The target was a PF09951 family protein from Actinomycetes, with the sequence: MEHIEFIPKAGACLATRNVIEQKGLVRWMVRGESQVPADNGWQIMSHIDTSDYLNDSSNWQIVDFNDLCAIEPALIGIWDMPRV

The starting design was a 94-residue minibinder: MKKKLSKKELLKIKKKEYKEIKKELKKFAEEIEEEEEDDEEFLKIIVNAPNDEENKEKLEKLVEKLEKKYPNFRVFAILLEPKEGYSITIYIPN

The site centred on a target strand running from Arg27 to Val30, with which the binder's third strand paired through backbone hydrogen bonds. On one side, target Arg27 and Trp28 met the binder's third helix. On the other, target Val26, Met29, Trp42, Ala74, Ile78 and Met81 formed a nonpolar patch bordered by Glu72. All structures and rankings were computed, reflecting predicted interface quality, and none was checked by experiment. Each variant was made from the best design so far, the incumbent, and compared with it.

The first variant was L79H+S87N. Binder Leu79 had rested on target Trp28 and Val30 while pairing with the Met29 backbone, and binder Ser87 had no steady contact. The variant ranked worse and could not be placed confidently on the target. A polar histidine may have suited that nonpolar surface poorly, although the two mutations were not separated.

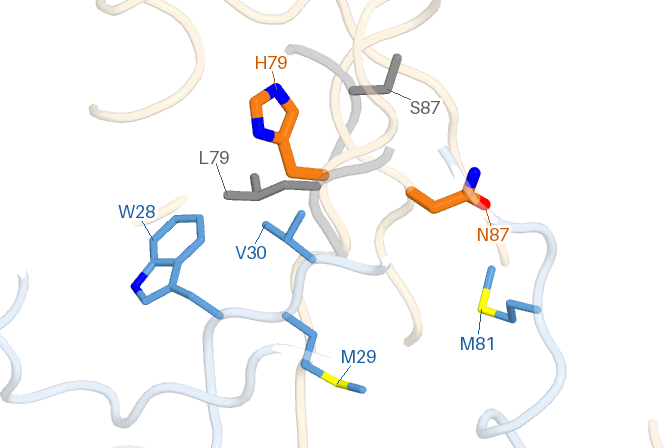
L79H+S87N near target Trp28, Val30 and Met81, with old side chains in gray, new ones in orange and target residues in blue. The close-ups each come from a single predicted structure, whose polar contacts are dashed; the text follows the consensus of the predictions, so the two can differ.

F76E+P82V+Y91W altered binder Phe76, which lay against target Val26, Met29, Glu72, Ala74 and Ile78, along with binder Pro82 and Tyr91, which touched target Val84 and Ala74 respectively. It ranked worse, with no reliable binding geometry. Burying a carboxylate in a nonpolar patch beside target Glu72 was a plausible cause.

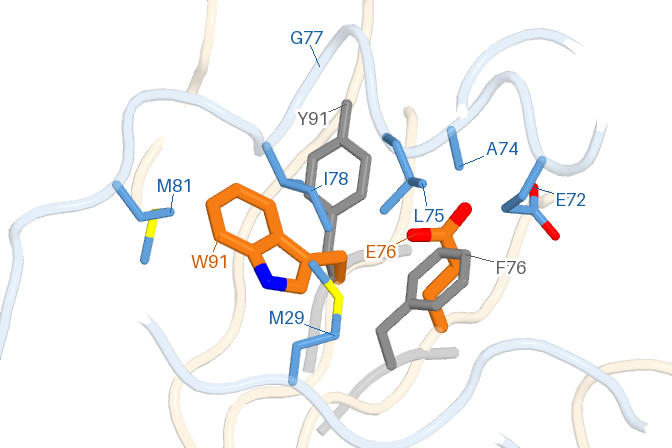
F76E and Y91W, laid onto the incumbent's pose, near target Met29, Glu72, Ala74 and Ile78.

In I13L+A77V, binder Ile13 made no steady target contact, while binder Ala77 paired with the backbone of target Arg27 and Met29 and touched Trp28. This variant ranked far better and became the incumbent. Val77 kept the same partners, and binder Arg74 gained contacts with target Leu25 and the Val26 backbone, while also nearing the like-charged Arg27. Valine's preference for strands may have steadied the pairing, though I13L could have contributed.

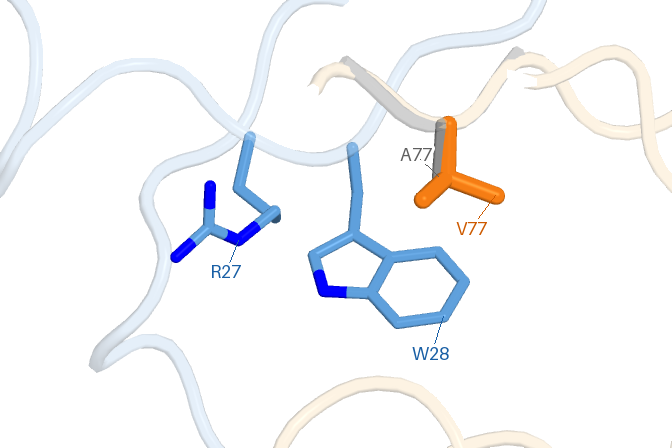
A77V beside target Arg27 and Trp28.

E64W+R74L replaced binder Glu64, which only grazed target Arg27 and His47, and binder Arg74, which touched target Leu25 and Val26 and formed a salt bridge with Glu72. The result ranked far worse, and its placement was uncertain. Leucine can supply neither a salt bridge nor a side-chain hydrogen bond, which probably mattered, as might the added tryptophan.

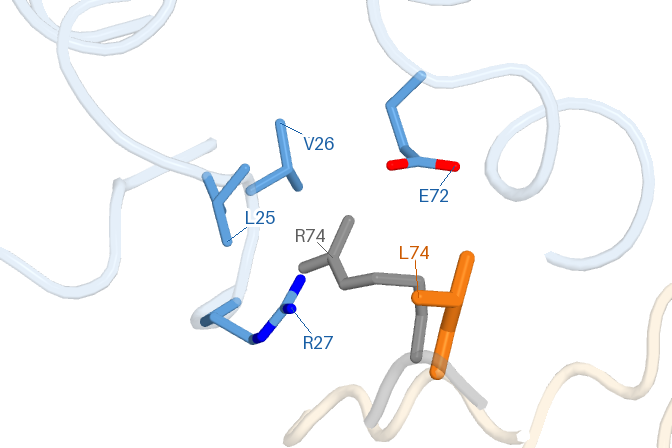
R74L among target Leu25, Val26, Arg27 and Glu72.

Of the binder residues changed in I21F+F42Y+S87N, Ile21 had no steady contact, Phe42 rested on target Gly77, and Ser87 brushed target Met81. The combination ranked better and was carried forward. Tyr42 stayed on target Gly77 and hydrogen-bonded to the backbone there and at Ala74, while Asn87 settled against target Met81. Binder Glu60 lost its packing against target Trp28. The added contacts may have helped, but no single mutation could be credited.

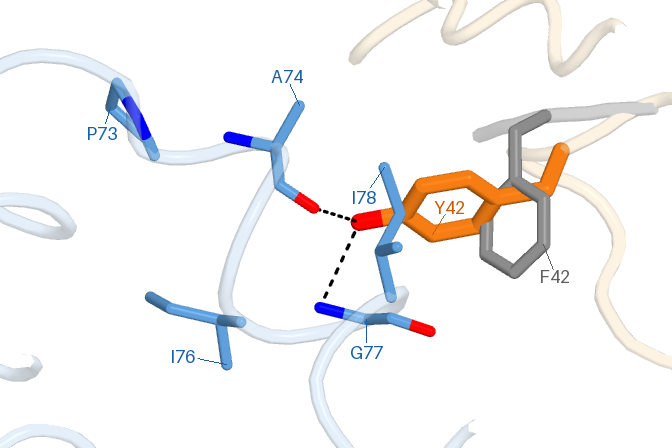
F42Y beside target Ala74, Gly77 and Ile78.

V63W+R74K enlarged binder Val63, which lay against target Arg27, and exchanged the arginine spanning target Leu25, Val26 and Glu72 for lysine. It ranked far worse and gave no dependable pose. Since the charge was preserved, crowding by tryptophan or loss of arginine's hydrogen-bonding geometry seemed the likelier causes.

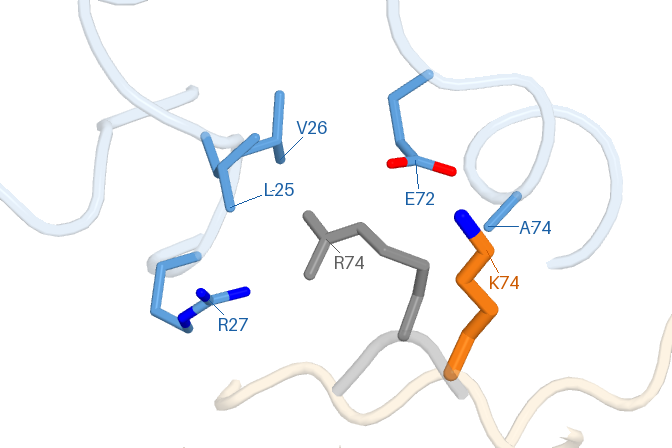
R74K near target Leu25, Val26, Arg27 and Glu72.

Y42N+K56E+V63I changed binder Tyr42 at target Ala74 and Gly77, binder Lys56 at target Trp28 and the Asp49 backbone, and binder Val63 at target Arg27. The ranking was worse. Glu56 and Ile63 preserved the packing, but the bond to target Asp49 vanished and Asn42 made no steady contact. Binder Asn87 and Thr89 also lost their packing on target Met81 and Ile78. Asparagine was probably too short to replace the ring.

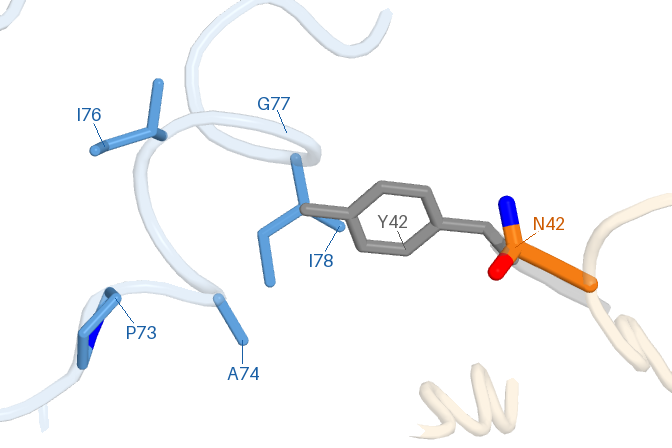
Y42N beside target Ala74, Gly77 and Ile78.

Y42V+F76L+N87D involved the same tyrosine, binder Phe76 in the nonpolar patch, and binder Asn87 on target Met81. This variant also ranked worse. Val42 lost steady contact and Asp87 scarcely reached target Met81. Leu76 kept target Val26, Met29 and Ala74 and gained Leu75, but gave up Glu72 and Ile78, while binder Arg74 lost its bond to target Val26. The smaller side chains apparently covered the patch less fully.

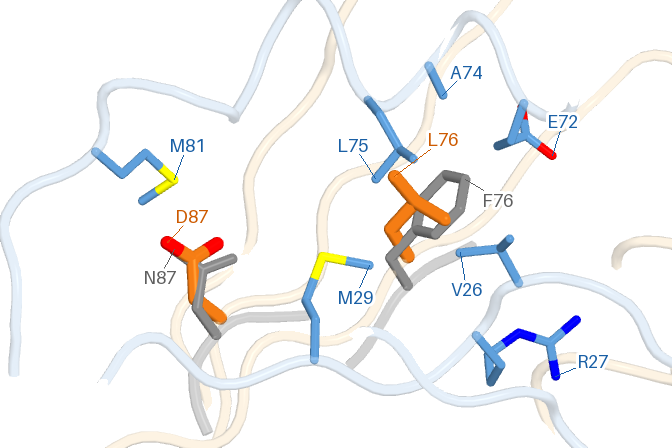
F76L and N87D with target Val26, Met29, Ala74, Leu75 and Met81.

In E67Y+R74H+V75R, binder Glu67 and Arg74 had formed salt bridges with target Arg27 and Glu72 respectively, and the backbone of binder Val75 had hydrogen-bonded to target Arg27. The variant ranked far worse, without a well-defined complex. Removing both charge pairs was a likely cause, perhaps compounded by a new positive charge near target Arg27.

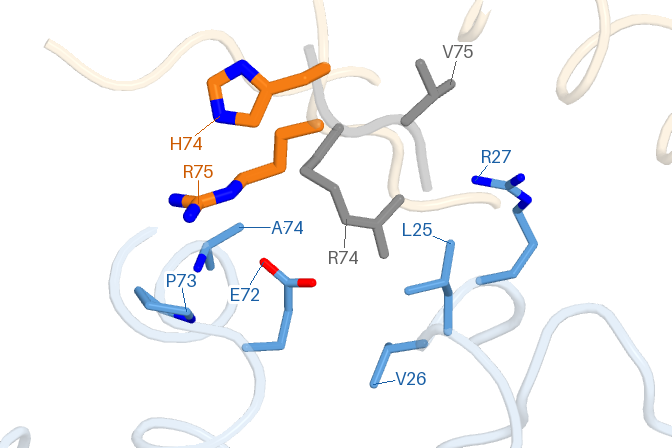
V75R and R74H, laid onto the incumbent's pose, near target Val26, Arg27 and Glu72.

F76N+V77Y+L79W rewrote the binder's pairing strand, where Phe76 covered the nonpolar patch, Val77 touched target Trp28, and Leu79 touched target Trp28 and Val30. It too ranked far worse, and no trustworthy pose emerged. The mutations plausibly left the patch underfilled while crowding target Trp28 with large rings.

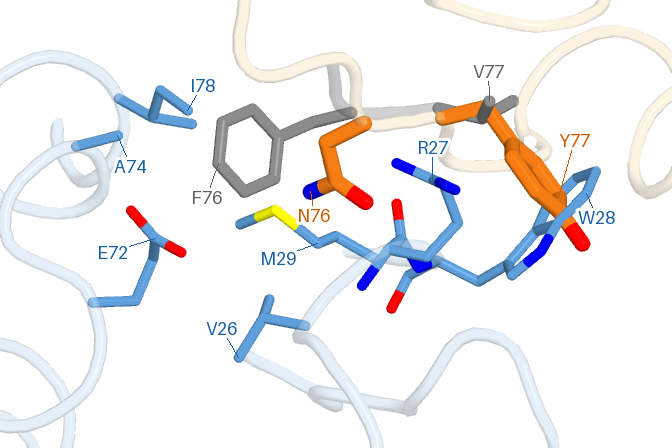
F76N and V77Y, laid onto the incumbent's pose, near target Val26, Trp28, Met29 and Ile78.

L59I+L79H+Y91H changed binder Leu59 and Leu79, both on target Trp28, and binder Tyr91 on target Ala74. The outcome was a far worse ranking, with a shifted pose. His79 paired with the backbone of target Met29 and Arg31 but no longer packed against Trp28 or Val30. In the binder, Ile59 lost steady contact, His91 only skimmed target Ala74, and Tyr42 lost its contacts. Extra backbone pairing apparently could not make up for lost side-chain packing.

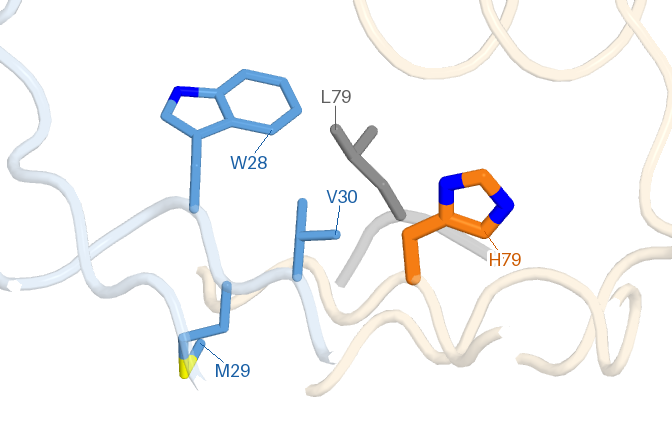
L79H beside target Trp28, Met29 and Val30.

E67W+R74N+V75D returned to binder Glu67 and Val75, both partners of target Arg27, and binder Arg74, the partner of target Glu72. It ranked far worse and could not be positioned with confidence. Both salt bridges had again been removed, which suggested that they mattered, although aspartate is also a poor strand former.

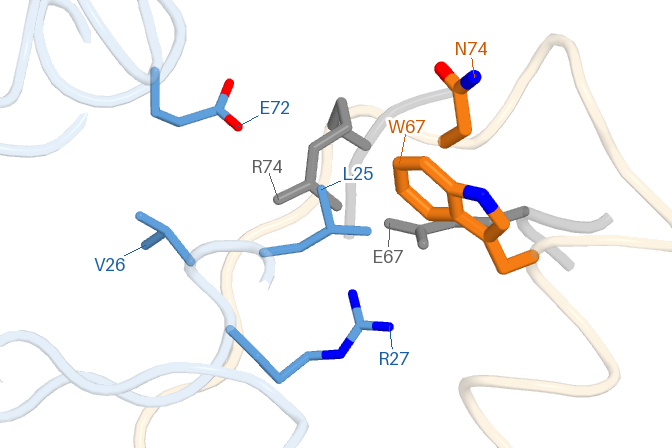
R74N and E67W, laid onto the incumbent's pose, near target Val26, Arg27 and Glu72.

V77Y+N87A replaced binder Val77, on target Trp28, and binder Asn87, on target Met81. The pair ranked far worse, leaving the binding mode unresolved. Both variants carrying Tyr77 had now fared this way, hinting at too little room for a ring beside target Trp28.

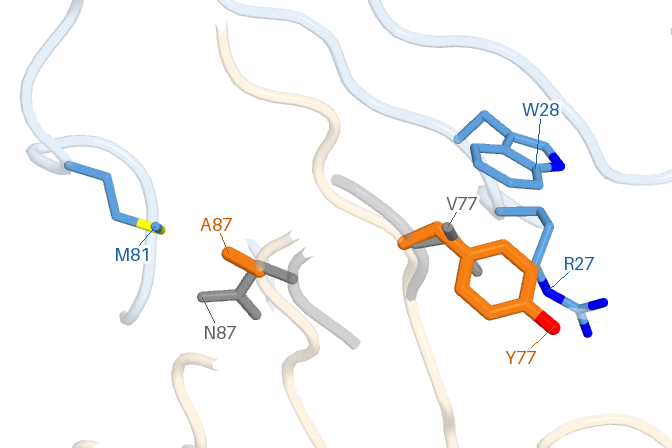
V77Y+N87A with target Arg27, Trp28 and Met81.

In E60D+R74K+L80Q, binder Glu60 had touched target His47, formed a salt bridge with Arg27 and hydrogen-bonded to Trp28. Binder Arg74 had engaged target Leu25, Val26 and Glu72, and binder Leu80 had grazed target Met81 and Val84. The variant ranked worse. Both salt bridges survived and Gln80 packed against target Val84, but Asp60 lost the hydrogen bond to target Trp28, and Lys74 lost target Leu25 and Val26. Reach and shape therefore seemed to matter as well as charge.

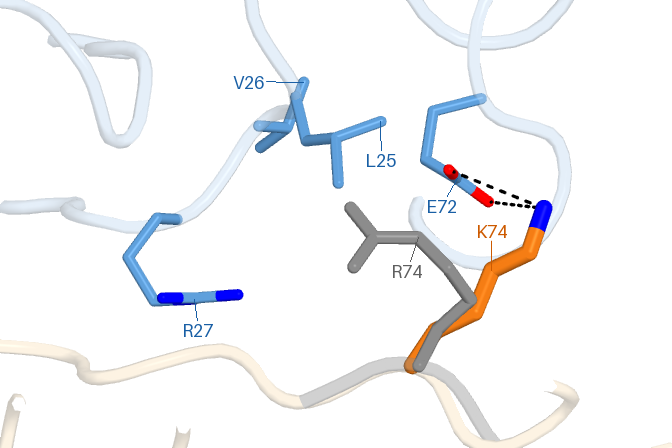
R74K among target Leu25, Val26, Arg27 and Glu72.

E64D+V75W+L79W altered binder Glu64 at the fringe of the site, binder Val75 at target Arg27, and binder Leu79 on target Trp28 and Val30. This design ranked far worse. Asp64 had no steady contact, Trp75 added packing against target Arg27, and Trp79 kept target Met29 and Val30 but left Trp28. Binder Tyr91 gained target Ile78, whereas binder Glu60 lost its polar bonds to target Arg27 and Trp28, and binder Glu53 its bond to target Ser51. The bulky rings may have disturbed the seating of the third helix.

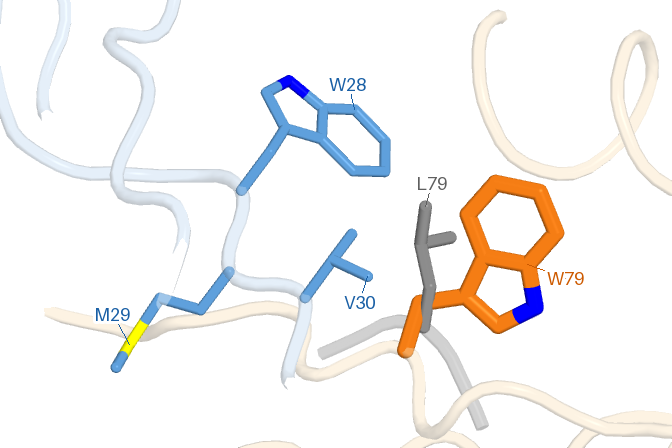
L79W beside target Trp28, Met29 and Val30.

E67W+V77Q+L80V changed binder Glu67, paired with target Arg27, binder Val77 on target Trp28, and the lightly engaged binder Leu80. It ranked far worse, with no credible placement. The lost charge pair and a longer, polar side chain at the centre of the strand were both possible causes.

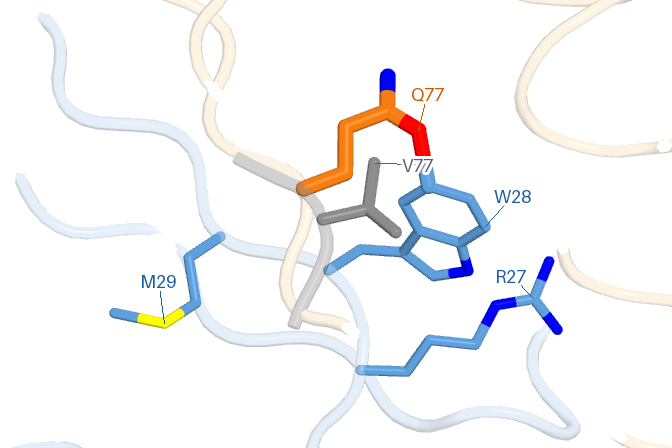
V77Q beside target Arg27, Trp28 and Met29.

Y42F+K44N+Y91H removed the hydroxyl of binder Tyr42, which bonded to the backbone of target Ala74 and Gly77, and changed binder Lys44, without steady contact, and binder Tyr91, on target Ala74. The variant ranked better and replaced the incumbent. Phe42 lay against target Ala74, Gly77 and Ile78, His91 kept target Ala74, and Asn44 brushed target Met81. Binder Glu35 gained a salt bridge with target Arg83, which binder Ile46 also touched. Binder Ile78 and Asn87 stopped packing on target Met81, the former gaining target Val84. The ring at position 42 thus seemed more important than its hydroxyl, though the gain could not be assigned to one mutation.

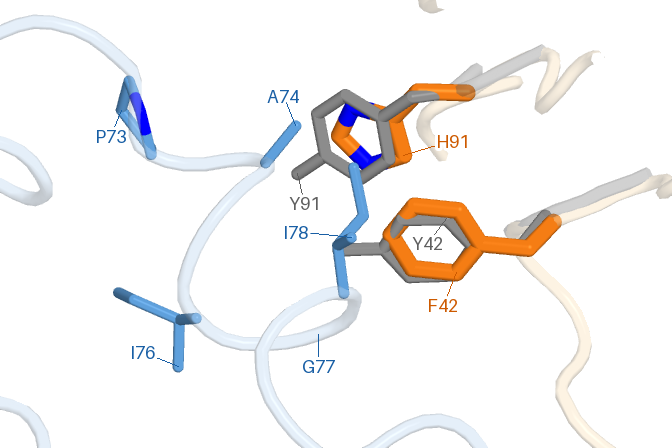
Y42F and Y91H near target Ala74, Gly77 and Ile78.

L80E+T89V replaced binder Leu80, now resting on target Val84, and binder Thr89, on target Ile78 and Met81. It ranked worse. Val89 kept those partners, and Glu80 formed salt bridges with target Arg31 and Arg83. Binder Leu79 gained backbone pairing with target Arg31, and binder Ile46 and Lys83 reached target Val84. However, binder Glu35 and Ile46 lost target Arg83, and binder Ile78 lost target Val84. These exchanges did not clearly explain the result.

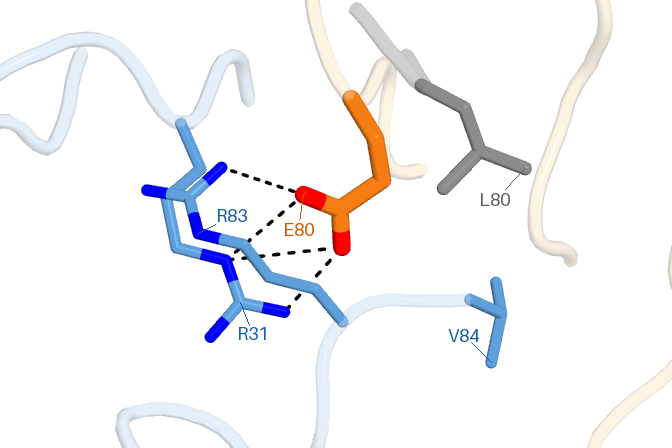
L80E with target Arg31, Arg83 and Val84.

The best design overall was the incumbent produced by Y42F+K44N+Y91H. It differed from the start by I13L+I21F+K44N+A77V+S87N+Y91H, ranked far better than the start, and had a confidently predicted interface. Its sequence was: MKKKLSKKELLKLKKKEYKEFKKELKKFAEEIEEEEEDDEEFLNIIVNAPNDEENKEKLEKLVEKLEKKYPNFRVFVILLEPKEGYNITIHIPN

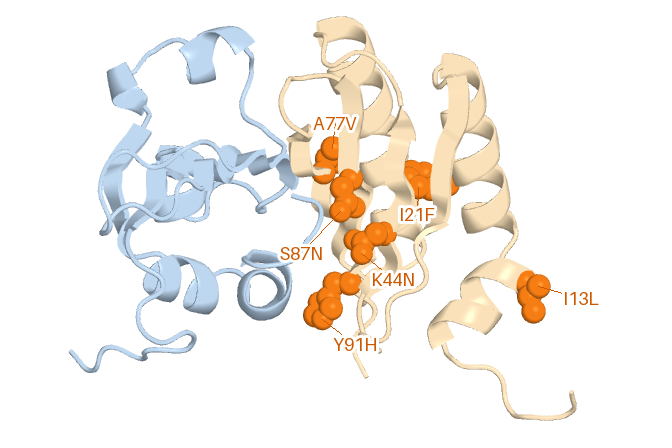
The final complex, with the target in pale blue, the binder in pale orange and side chains that differ from the start as orange spheres.

Because mutations always came in groups, the preferences of individual positions remained inferences. The predictions favored a binder strand paired with target Arg27 to Met29, carrying phenylalanine at 76 and isoleucine at 78 for the nonpolar patch, a compact valine at 77 against target Trp28, and leucine at 79 across target Trp28 and Val30. Around this core, they favored arginine at binder position 74 for target Glu72 and the Val26 backbone, glutamates at 60 and 67 for target Arg27, leucine at 59 for target Trp28, and an aromatic ring at 42 over target Gly77. They disfavored variants that placed bulky rings at binder positions 63, 75, 77 or 79, put polar side chains at 76, 77 or 79, or shortened the residues at 42, 60 and 74, even where the charge was kept.